The surface this nanobody covers on its target, a viral tail protein, is mostly helical. Leucine, valine and alanine side chains lie among polar and charged ones, and short, glycine-containing loops offer backbone groups for hydrogen bonding.

The target sequence is: MTKNNPYAQFASDTNAEKEGIWINYDLFRVLLARAGGSNAAYLKAADRKHRAMRRQGSQGVIALQRLARELLVEACIKDWQVRSEDGTFLPNTIQLPDGTIAPFNKENVEAVIFAMPNLADALNAEANNEQLYLAEELQEEAGN

The starting nanobody is: EVQLVESGGGLVQAGGSLRLSCVASGITSSRFFMAWYRQPPGNERDWVATILNELIFYADSVKGRFTVSRDNAKNTLYLQMNSLEPEDTATYYCWDNNNDIWGQGTLVTVSS

Folding the sequences together gives this model.
């Protein structure tokens, strides 16, 4: 009964949720773990950061919006690759807002995410789209 | 295209209960980072509760009396308010972090 699981369309790929899937934007791609589900790093960071916000007495809209971006950077964005001139993706690279190609690291990711609110919102929406992390969907995309 | 509409407010006596609804349109079932706020008459908007995927956080003033829940099939966020007190009188708003949008609010009046 290998491929005839009646619940297959609802089964999550827990490794994809934790380690991420590649989201392609033509000139770059992002390895993006799920914002929730089996991604324990996300849930732990969310609990820790929200509790810290409560101790500071700051749960306004701006603080929660910042929290969402901090969680995206800390727990969802696992890698980044810029497409080179020959069309291949360069491991562990990110283009900064000034156009500079830089190493993938937390500081550089933060610089992009906080400077590019529409990109941050798009990545957050993808990380929260549970359909992207279903085992059956990932097998179909891989077999393109 | 994303819109939030709150409902369920009204006049209730102290000790009573109400359930507020926040219906989202133009949004997928992945409603993961939302919050309830309330604005008492003549005061600033106060945080009530956050739902962040599986995690739910409550303001100390409502913890144990208010419960947030979600119905993904109806694209609806709920706020169940029990043991209501006059200080709970406010306009209640839902807010969606992902789209930075608010509902119009629903008024809750708690009389003694």
């Amino acid at each position: 009964m290998t491929k005839n699981n009646p619940y297959a369309q609802f089964a999550s790929d827990t490794n994809a949720e934790k380690e991420g899937i590649w989201i392609n934007y033509d000139l770059f791609r992002v390895l993006l773990a799920r914002a929730g589900g089996s991604n324990a790093a996300y849930l732990k960071a969310a609990d820790r950061k929200h509790r810290a916000m409560r101790r500071q007495g700051s749960q306004g809209v701006i603080a929660l919006q910042r929290l969402a971006r901090e969680l995206l950077v800390e727990a969802c964005i696992k890698d980044w690759q810029v497409r080179s001139e020959d069309g291949t993706f360069l491991p562990n690279t990110i283009q900064l807002p000034d156009g500079t190609i830089a190493p993938f690291n937390k500081e550089n990711v933060e610089a992009v995410i906080f400077a590019m609110p529409n990109l941050a919102d798009a990545l957050n929406a993808e990380a929260n789209n549970e359909q992207l992390y279903l085992a059956e969907e990932l097998q179909e995309e891989a077999g393109n | 295209e994303v819109q939030l509409v709150e409902s369920g407010g009204g006049l209730v006596q102290a000790g009573g209960s109400l359930r507020l609804s926040c219906v989202a349109s133009g949004i997928t079932s992945s409603r993961f980072f939302m919050a309830w706020y309330r604005q008492p008459p003549g005061n600033e908007r106060d945080w009530v509760a956050t739902i962040l995927n599986e995690l739910i956080f409550y303001a100390d003033s409502v913890k144990g009396r208010f419960t947030v829940s979600r119905d993904n099939a109806k694209n609806t966020l709920y706020l169940q308010m029990n043991s209501l007190e006059p200080e709970d009188t406010a306009t209640y708003y839902c807010w969606d972090n992902n789209n930075d949008i608010w509902g119009q609010g629903t008024l809750v009046t708690v009389s003694s």

Residues are numbered sequentially along each chain, not by an antibody convention. All structures and changes in binding described here are computed predictions, not laboratory measurements. Each trial mutates the working design, the best nanobody so far, and is compared with it.

Trial 1 makes N98F in CDR3, where the binder's Asn98 only grazes target Asp121. The modelled interface improves, and the mutation is kept. Phe98 rests against target Asn124, and binder Glu54 meets target Leu43, although binder Ser30 and Glu54 lose hydrogen bonds to the target backbone. The larger, nonpolar side chain probably covers surface that asparagine leaves unused.

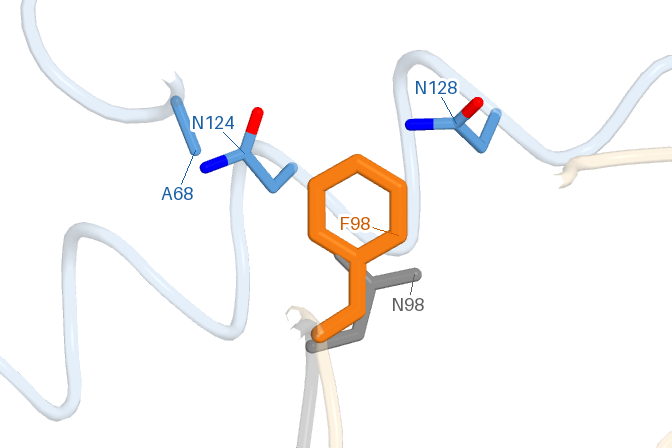
N98F near target Ala68, Asn124 and Asn128, with the old side chain gray, the new one orange and target residues blue. Only one of the repeated predictions is pictured each time, with dashes for its possible hydrogen bonds; only those that persist from model to model count as bonds in the text.

Trial 2 tests R31T in CDR1, replacing an arginine that has no lasting contact with the target. Predicted affinity is about the same, so Arg31 stays. The threonine just brushes target Asn128, which suggests that neither side chain contributes much here.

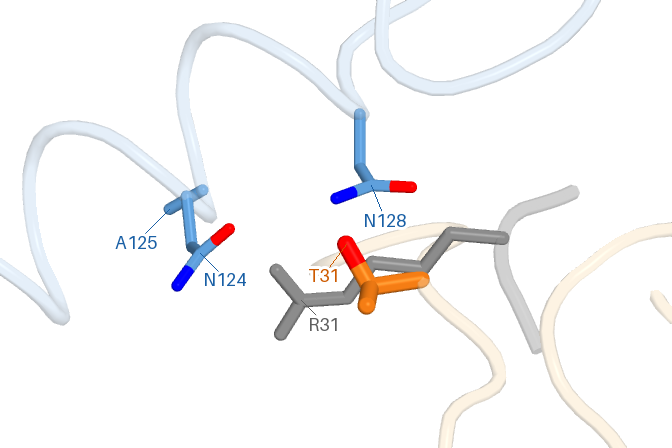
R31T beside target Asn124, Ala125 and Asn128.

In trial 3, L52I alters a CDR2 leucine that lies against target Ala46. Predicted affinity is higher, and Ile52 joins the working design. It keeps the Ala46 contact, while the neighboring binder Asn53 now reaches target Leu43. Isoleucine is the same size as leucine but branches closer to the backbone, so it may settle the loop more snugly against the helix.

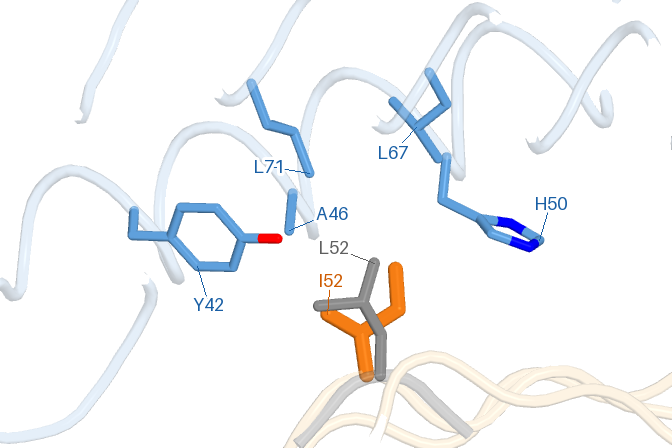
L52I among target Tyr42, Ala46, His50, Leu67 and Leu71.

Trial 4 introduces T50N in CDR2. The binder's Thr50 both leans on target His50 and hydrogen bonds to it. The modelled interface holds level, and threonine is retained. Asparagine preserves the hydrogen bond but rests on target Leu64 instead; binder Ile52 gains target Tyr42 as binder Asn53 loses target Leu43. One compact polar residue seems able to stand in for another.

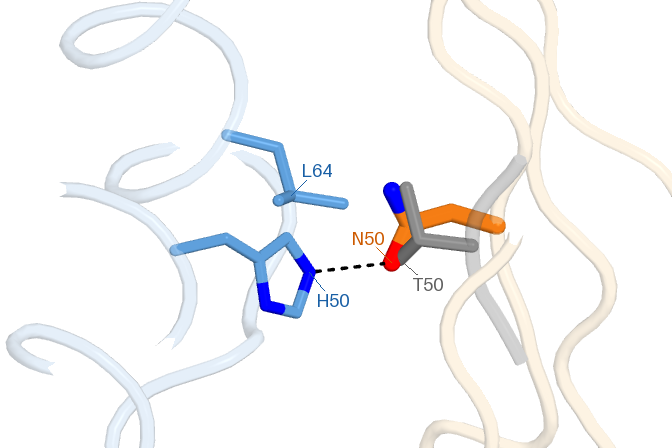
T50N with target His50 and Leu64.

Trial 5 makes L55F in CDR2, where the leucine nestles against Leu43, Ala46 and Asp47 on one face of a target helix. The modelled interface deteriorates sharply, and Leu55 stays. The phenylalanine contacts target Tyr42 and Leu43 but gives up Ala46 and Asp47. An alanine leaves a shallow hollow on a helix, and a broad, rigid ring probably fits this one poorly.

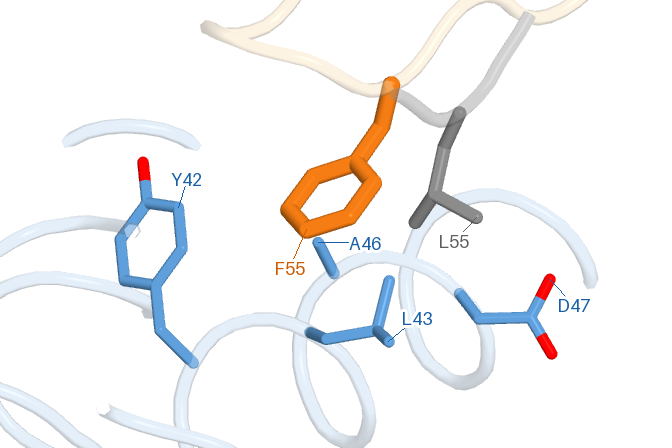
L55F against target Tyr42, Leu43, Ala46 and Asp47.

Trial 6, T50Y, returns to the binder threonine that hydrogen bonds to target His50. Predicted affinity is far lower, and the mutation is discarded. The variant cannot be placed reliably on the target, so its contacts are unknown. Since asparagine is tolerated here, the likeliest explanation is that tyrosine needs more room than the site offers.

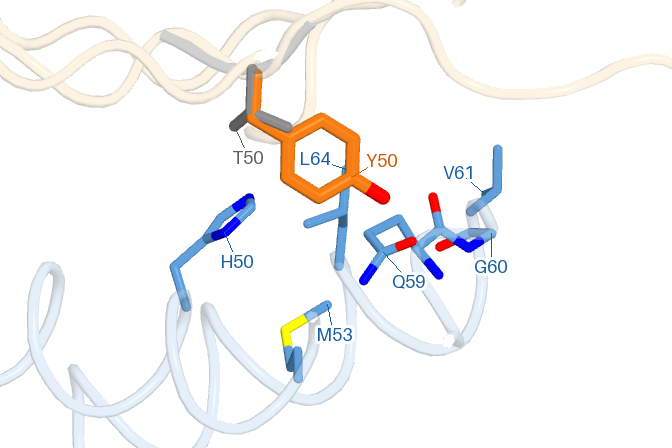
T50Y laid onto the earlier design's pose, near target His50, Met53, Gln59, Val61 and Leu64.

Trial 7 combines two mutations, F32N/I56L. Phe32 in CDR1 touches target Asn124 and Asn128 in the starting model, but in the working design neither it nor Ile56 in CDR2 engages the target consistently. The modelled interface improves, and both mutations are carried forward. Asn32 hydrogen bonds to target Asn128, Leu56 remains unengaged, and binder Phe57 picks up target Arg51. Amides can both donate and accept hydrogen bonds, so the asparagine pairing is a plausible source of the gain, but neither mutation is tested alone.

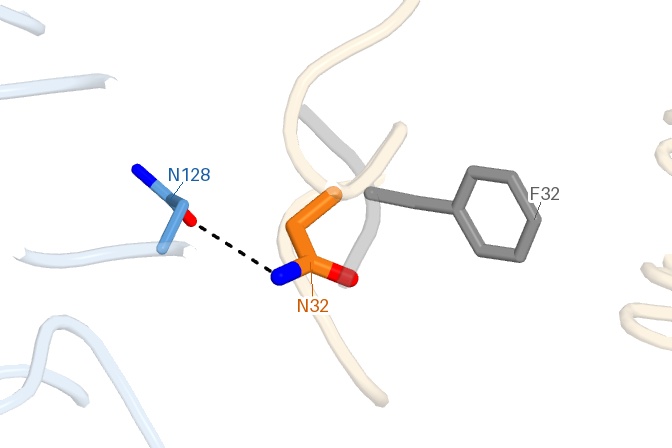
F32N next to target Asn128.

In trial 8, N53D puts a negative charge on a CDR2 residue that hydrogen bonds to the backbone of target Ala35 and touches Leu43. Predicted affinity hardly moves, so Asn53 remains. Aspartate, lacking the amide's donor group, loses that bond and sits against target Gly36 and Leu43. Binder Asn32 now bonds to the Ala35 backbone and binder Ile52 meets target Tyr42, which may compensate.

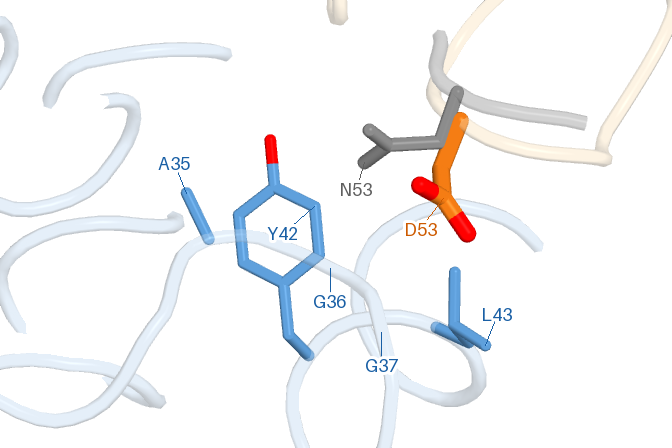
N53D beside target Ala35, Gly36, Gly37, Tyr42 and Leu43.

Trial 9 makes S29G/Y58R. Ser29 in CDR1 skims target Ala125, while Tyr58 in CDR2 uses its backbone to hydrogen bond with target Arg54. The modelled interface is neither better nor worse, and the pair is left out. Neither new residue holds a contact, and binder Phe57 loses target Arg51. These interactions apparently count for little, unless the two mutations offset each other.

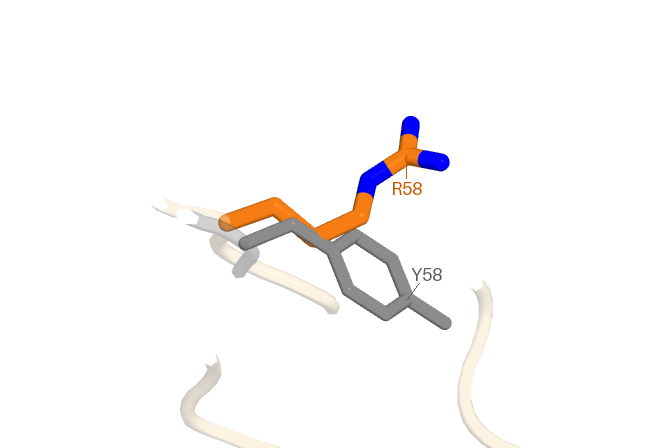
Y58R, with no target residue close enough to be drawn.

Trial 10 applies N53G/L55T to CDR2. Here the asparagine bonds to the target's Ala35 backbone and touches Leu43, while the leucine covers target Leu43, Ala46 and Asp47. Predicted affinity is much lower, and both mutations are dropped. Gly53 falls out of contact, Thr55 scarcely reaches Asp47, and binder Glu54 and Phe57 lose target Leu43 and Arg51, respectively. Binder Asn32 again takes over the bond to Ala35, so the lost nonpolar contact is the likelier cause, though the blame cannot be divided between the mutations.

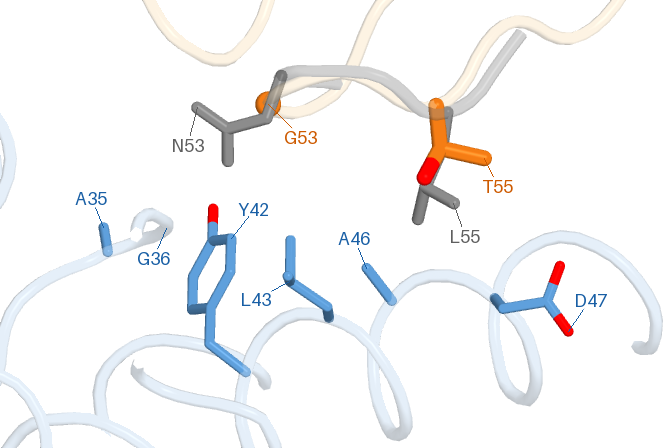
N53G/L55T with target Ala35, Gly36, Leu43, Ala46 and Asp47.

Trial 11 tries S29D, changing the binder serine that lightly touches target Ala125. Predicted affinity is essentially unchanged, and Ser29 is kept. The aspartate finds no regular partner; binder Ser30 regains its bond to the backbone of target Asn128, and binder Phe57 loses target Arg51. Together with trial 9, this suggests that position 29 is peripheral.

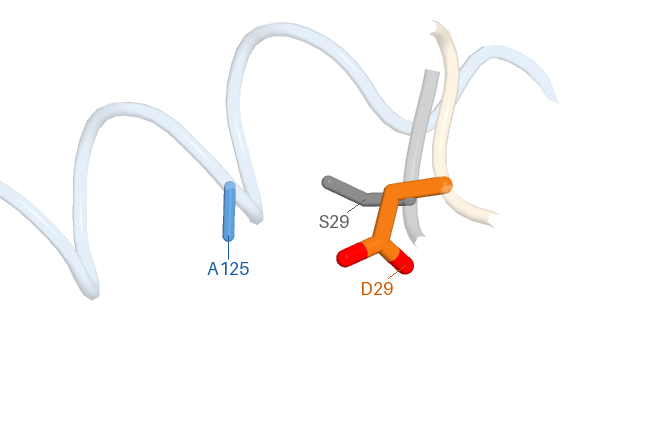
S29D near target Ala125.

In trial 12, F57I replaces a CDR2 ring that spans target Asp47, His50 and Arg51. The modelled interface deteriorates, so Phe57 stays. Isoleucine retains only His50, and binder Leu55 loses target Leu43, although binder Asn32 adds contact with target Asn128. The shorter side chain probably cannot bridge successive turns of the helix as the ring does.

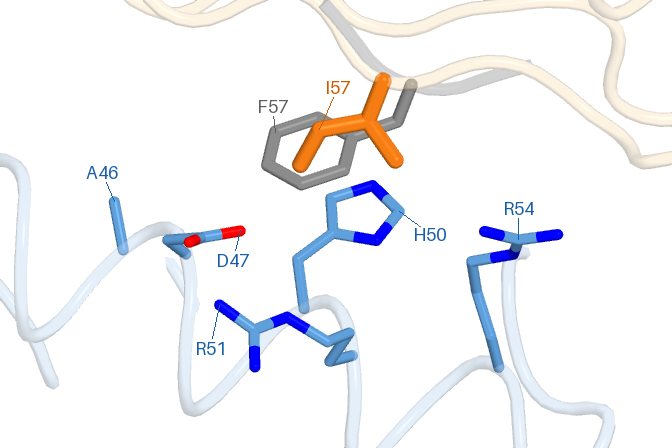
F57I along target Ala46, Asp47, His50, Arg51 and Arg54.

Trial 13 revisits CDR3 with F98L, at a point where the phenylalanine rests on target Ala125. Predicted affinity is higher, and Leu98 enters the working design. It lies against both Asn124 and Ala125 of the target. Elsewhere binder Tyr37 gains target Leu64, binder Asn97 loses its bond to that residue's backbone, and binder Phe57 loses target Arg51. A nonpolar side chain seems useful here, with the smaller, more flexible leucine following the surface better than a ring.

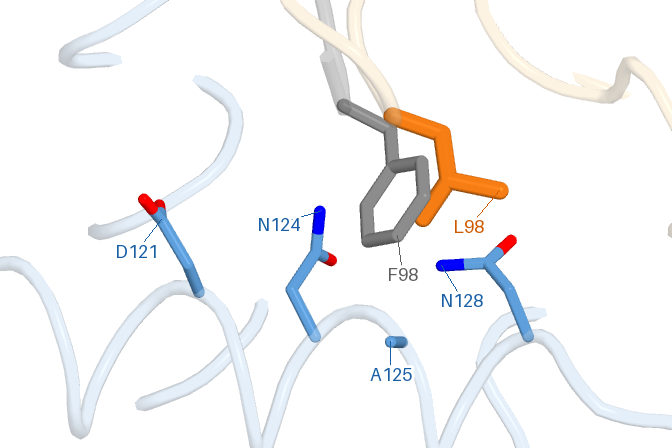
F98L among target Asp121, Asn124, Ala125 and Asn128.

Trial 14 makes L55V, shortening the binder side chain that meets target Leu43, Ala46 and Asp47. The result is lower predicted affinity, and leucine is retained. Valine makes only glancing contact with Leu43 and Asp47, and binder Asn53 loses its bond to the target's Ala35 backbone. Valine is still hydrophobic but appears to lack the reach.

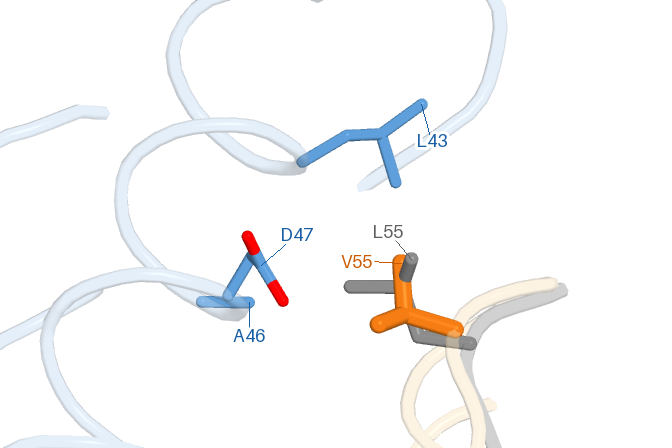
L55V facing target Leu43, Ala46 and Asp47.

Trial 15, D100N, removes the charge from a CDR3 aspartate that hydrogen bonds to target Gln65. The modelled interface is comparable, and Asp100 remains. Asparagine bonds to the same glutamine, which, being neutral, presumably needs a polar partner more than a charged one.

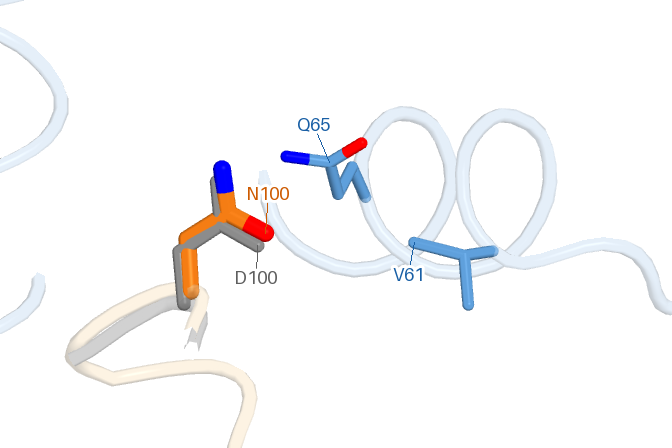
D100N with target Val61 and Gln65.

Trial 16 tests F57L on the binder ring that now lies over target Asp47 and His50. Predicted affinity is lower, and the mutation is set aside. Leucine touches target His50 and Arg51 but, like isoleucine, misses Asp47. Both results point to a need for the ring's length and flat face, while contact with Arg51 seems a poor substitute.

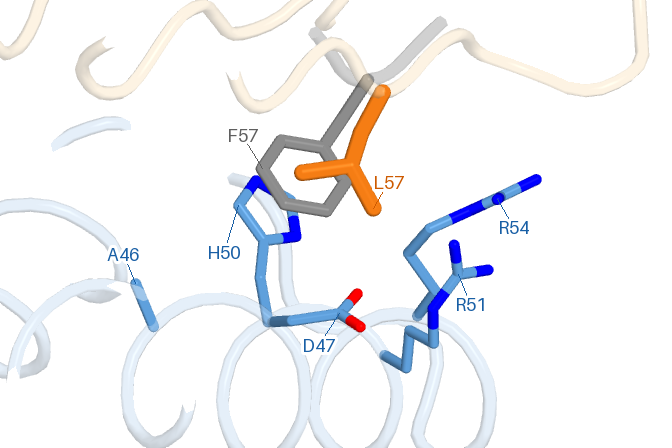
F57L beside target Ala46, Asp47, His50, Arg51 and Arg54.

Trial 17 makes L55D/L98I. Binder Leu55 sits against target Leu43, Ala46 and Asp47, and binder Leu98 against target Asn124 and Ala125. The modelled interface deteriorates severely, and neither mutation is adopted. No dependable arrangement of the complex emerges, so contacts cannot explain the result. A carboxylate in a nonpolar hollow beside the acidic Asp47 would be expected to be costly, but L98I may also contribute.

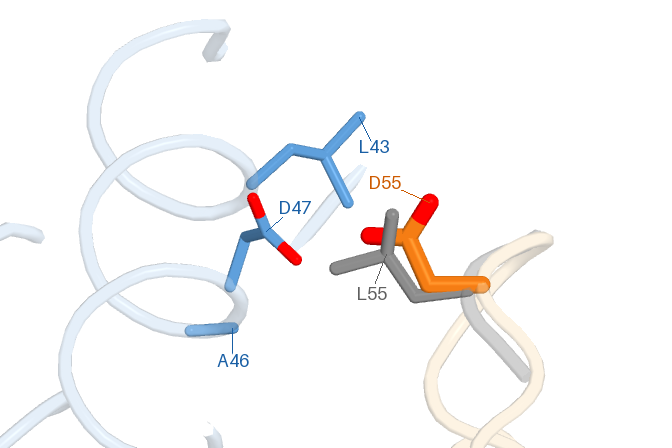
L55D laid onto the earlier design's pose, with target Leu43, Ala46 and Asp47.

The best design overall is the one from trial 13, carrying F32N/L52I/I56L/N98L. Its predicted affinity is far higher than that of the starting nanobody, and its interface is modelled with confidence.

Its sequence is: EVQLVESGGGLVQAGGSLRLSCVASGITSSRNFMAWYRQPPGNERDWVATIINELLFYADSVKGRFTVSRDNAKNTLYLQMNSLEPEDTATYYCWDNLNDIWGQGTLVTVSS

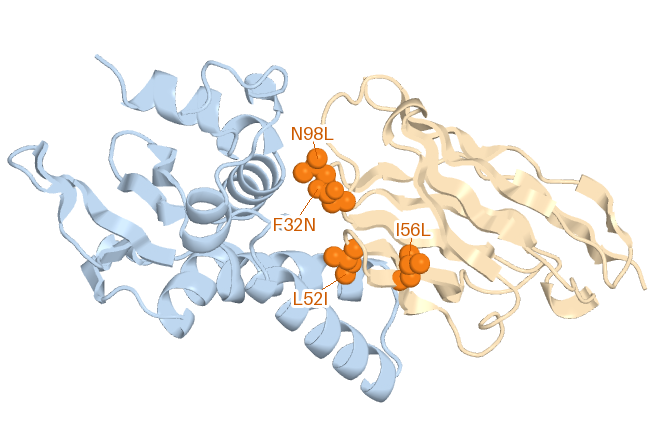
The whole final complex, with the target pale blue, the binder pale orange and the side chains that differ from the start as orange spheres.

The predictions favor a binder whose CDR2 closely matches the target helix from Tyr42 to His50: isoleucine at 52 over Tyr42 and Ala46, leucine at 55 among Leu43, Ala46 and Asp47, and phenylalanine at 57 across Asp47 and His50. Binder position 50 suits a compact hydrogen-bonding residue, threonine or asparagine. Against target Asn124 and Ala125, leucine at 98 is preferred to phenylalanine, and phenylalanine to asparagine. Asparagine at 32 gives target Asn128 a polar partner, though its benefit is seen only together with I56L.

In the model, binder Phe33, Tyr37, Trp95 and Trp102 cover the largely hydrophobic patch around target Val61 and Leu64, binder Trp47 lies against target His50, Arg54 and Gln59, and binder Asp60 forms a salt bridge with Arg54. These are never mutated, so their importance is inferred from contacts alone. Binder positions 29, 31, 53 and 100 tolerate the single mutations tried without gaining from them. The predictions argue against a bulky ring at 50, a branched aliphatic residue at 57 and, above all, a larger, shorter or more polar replacement for the leucine at 55.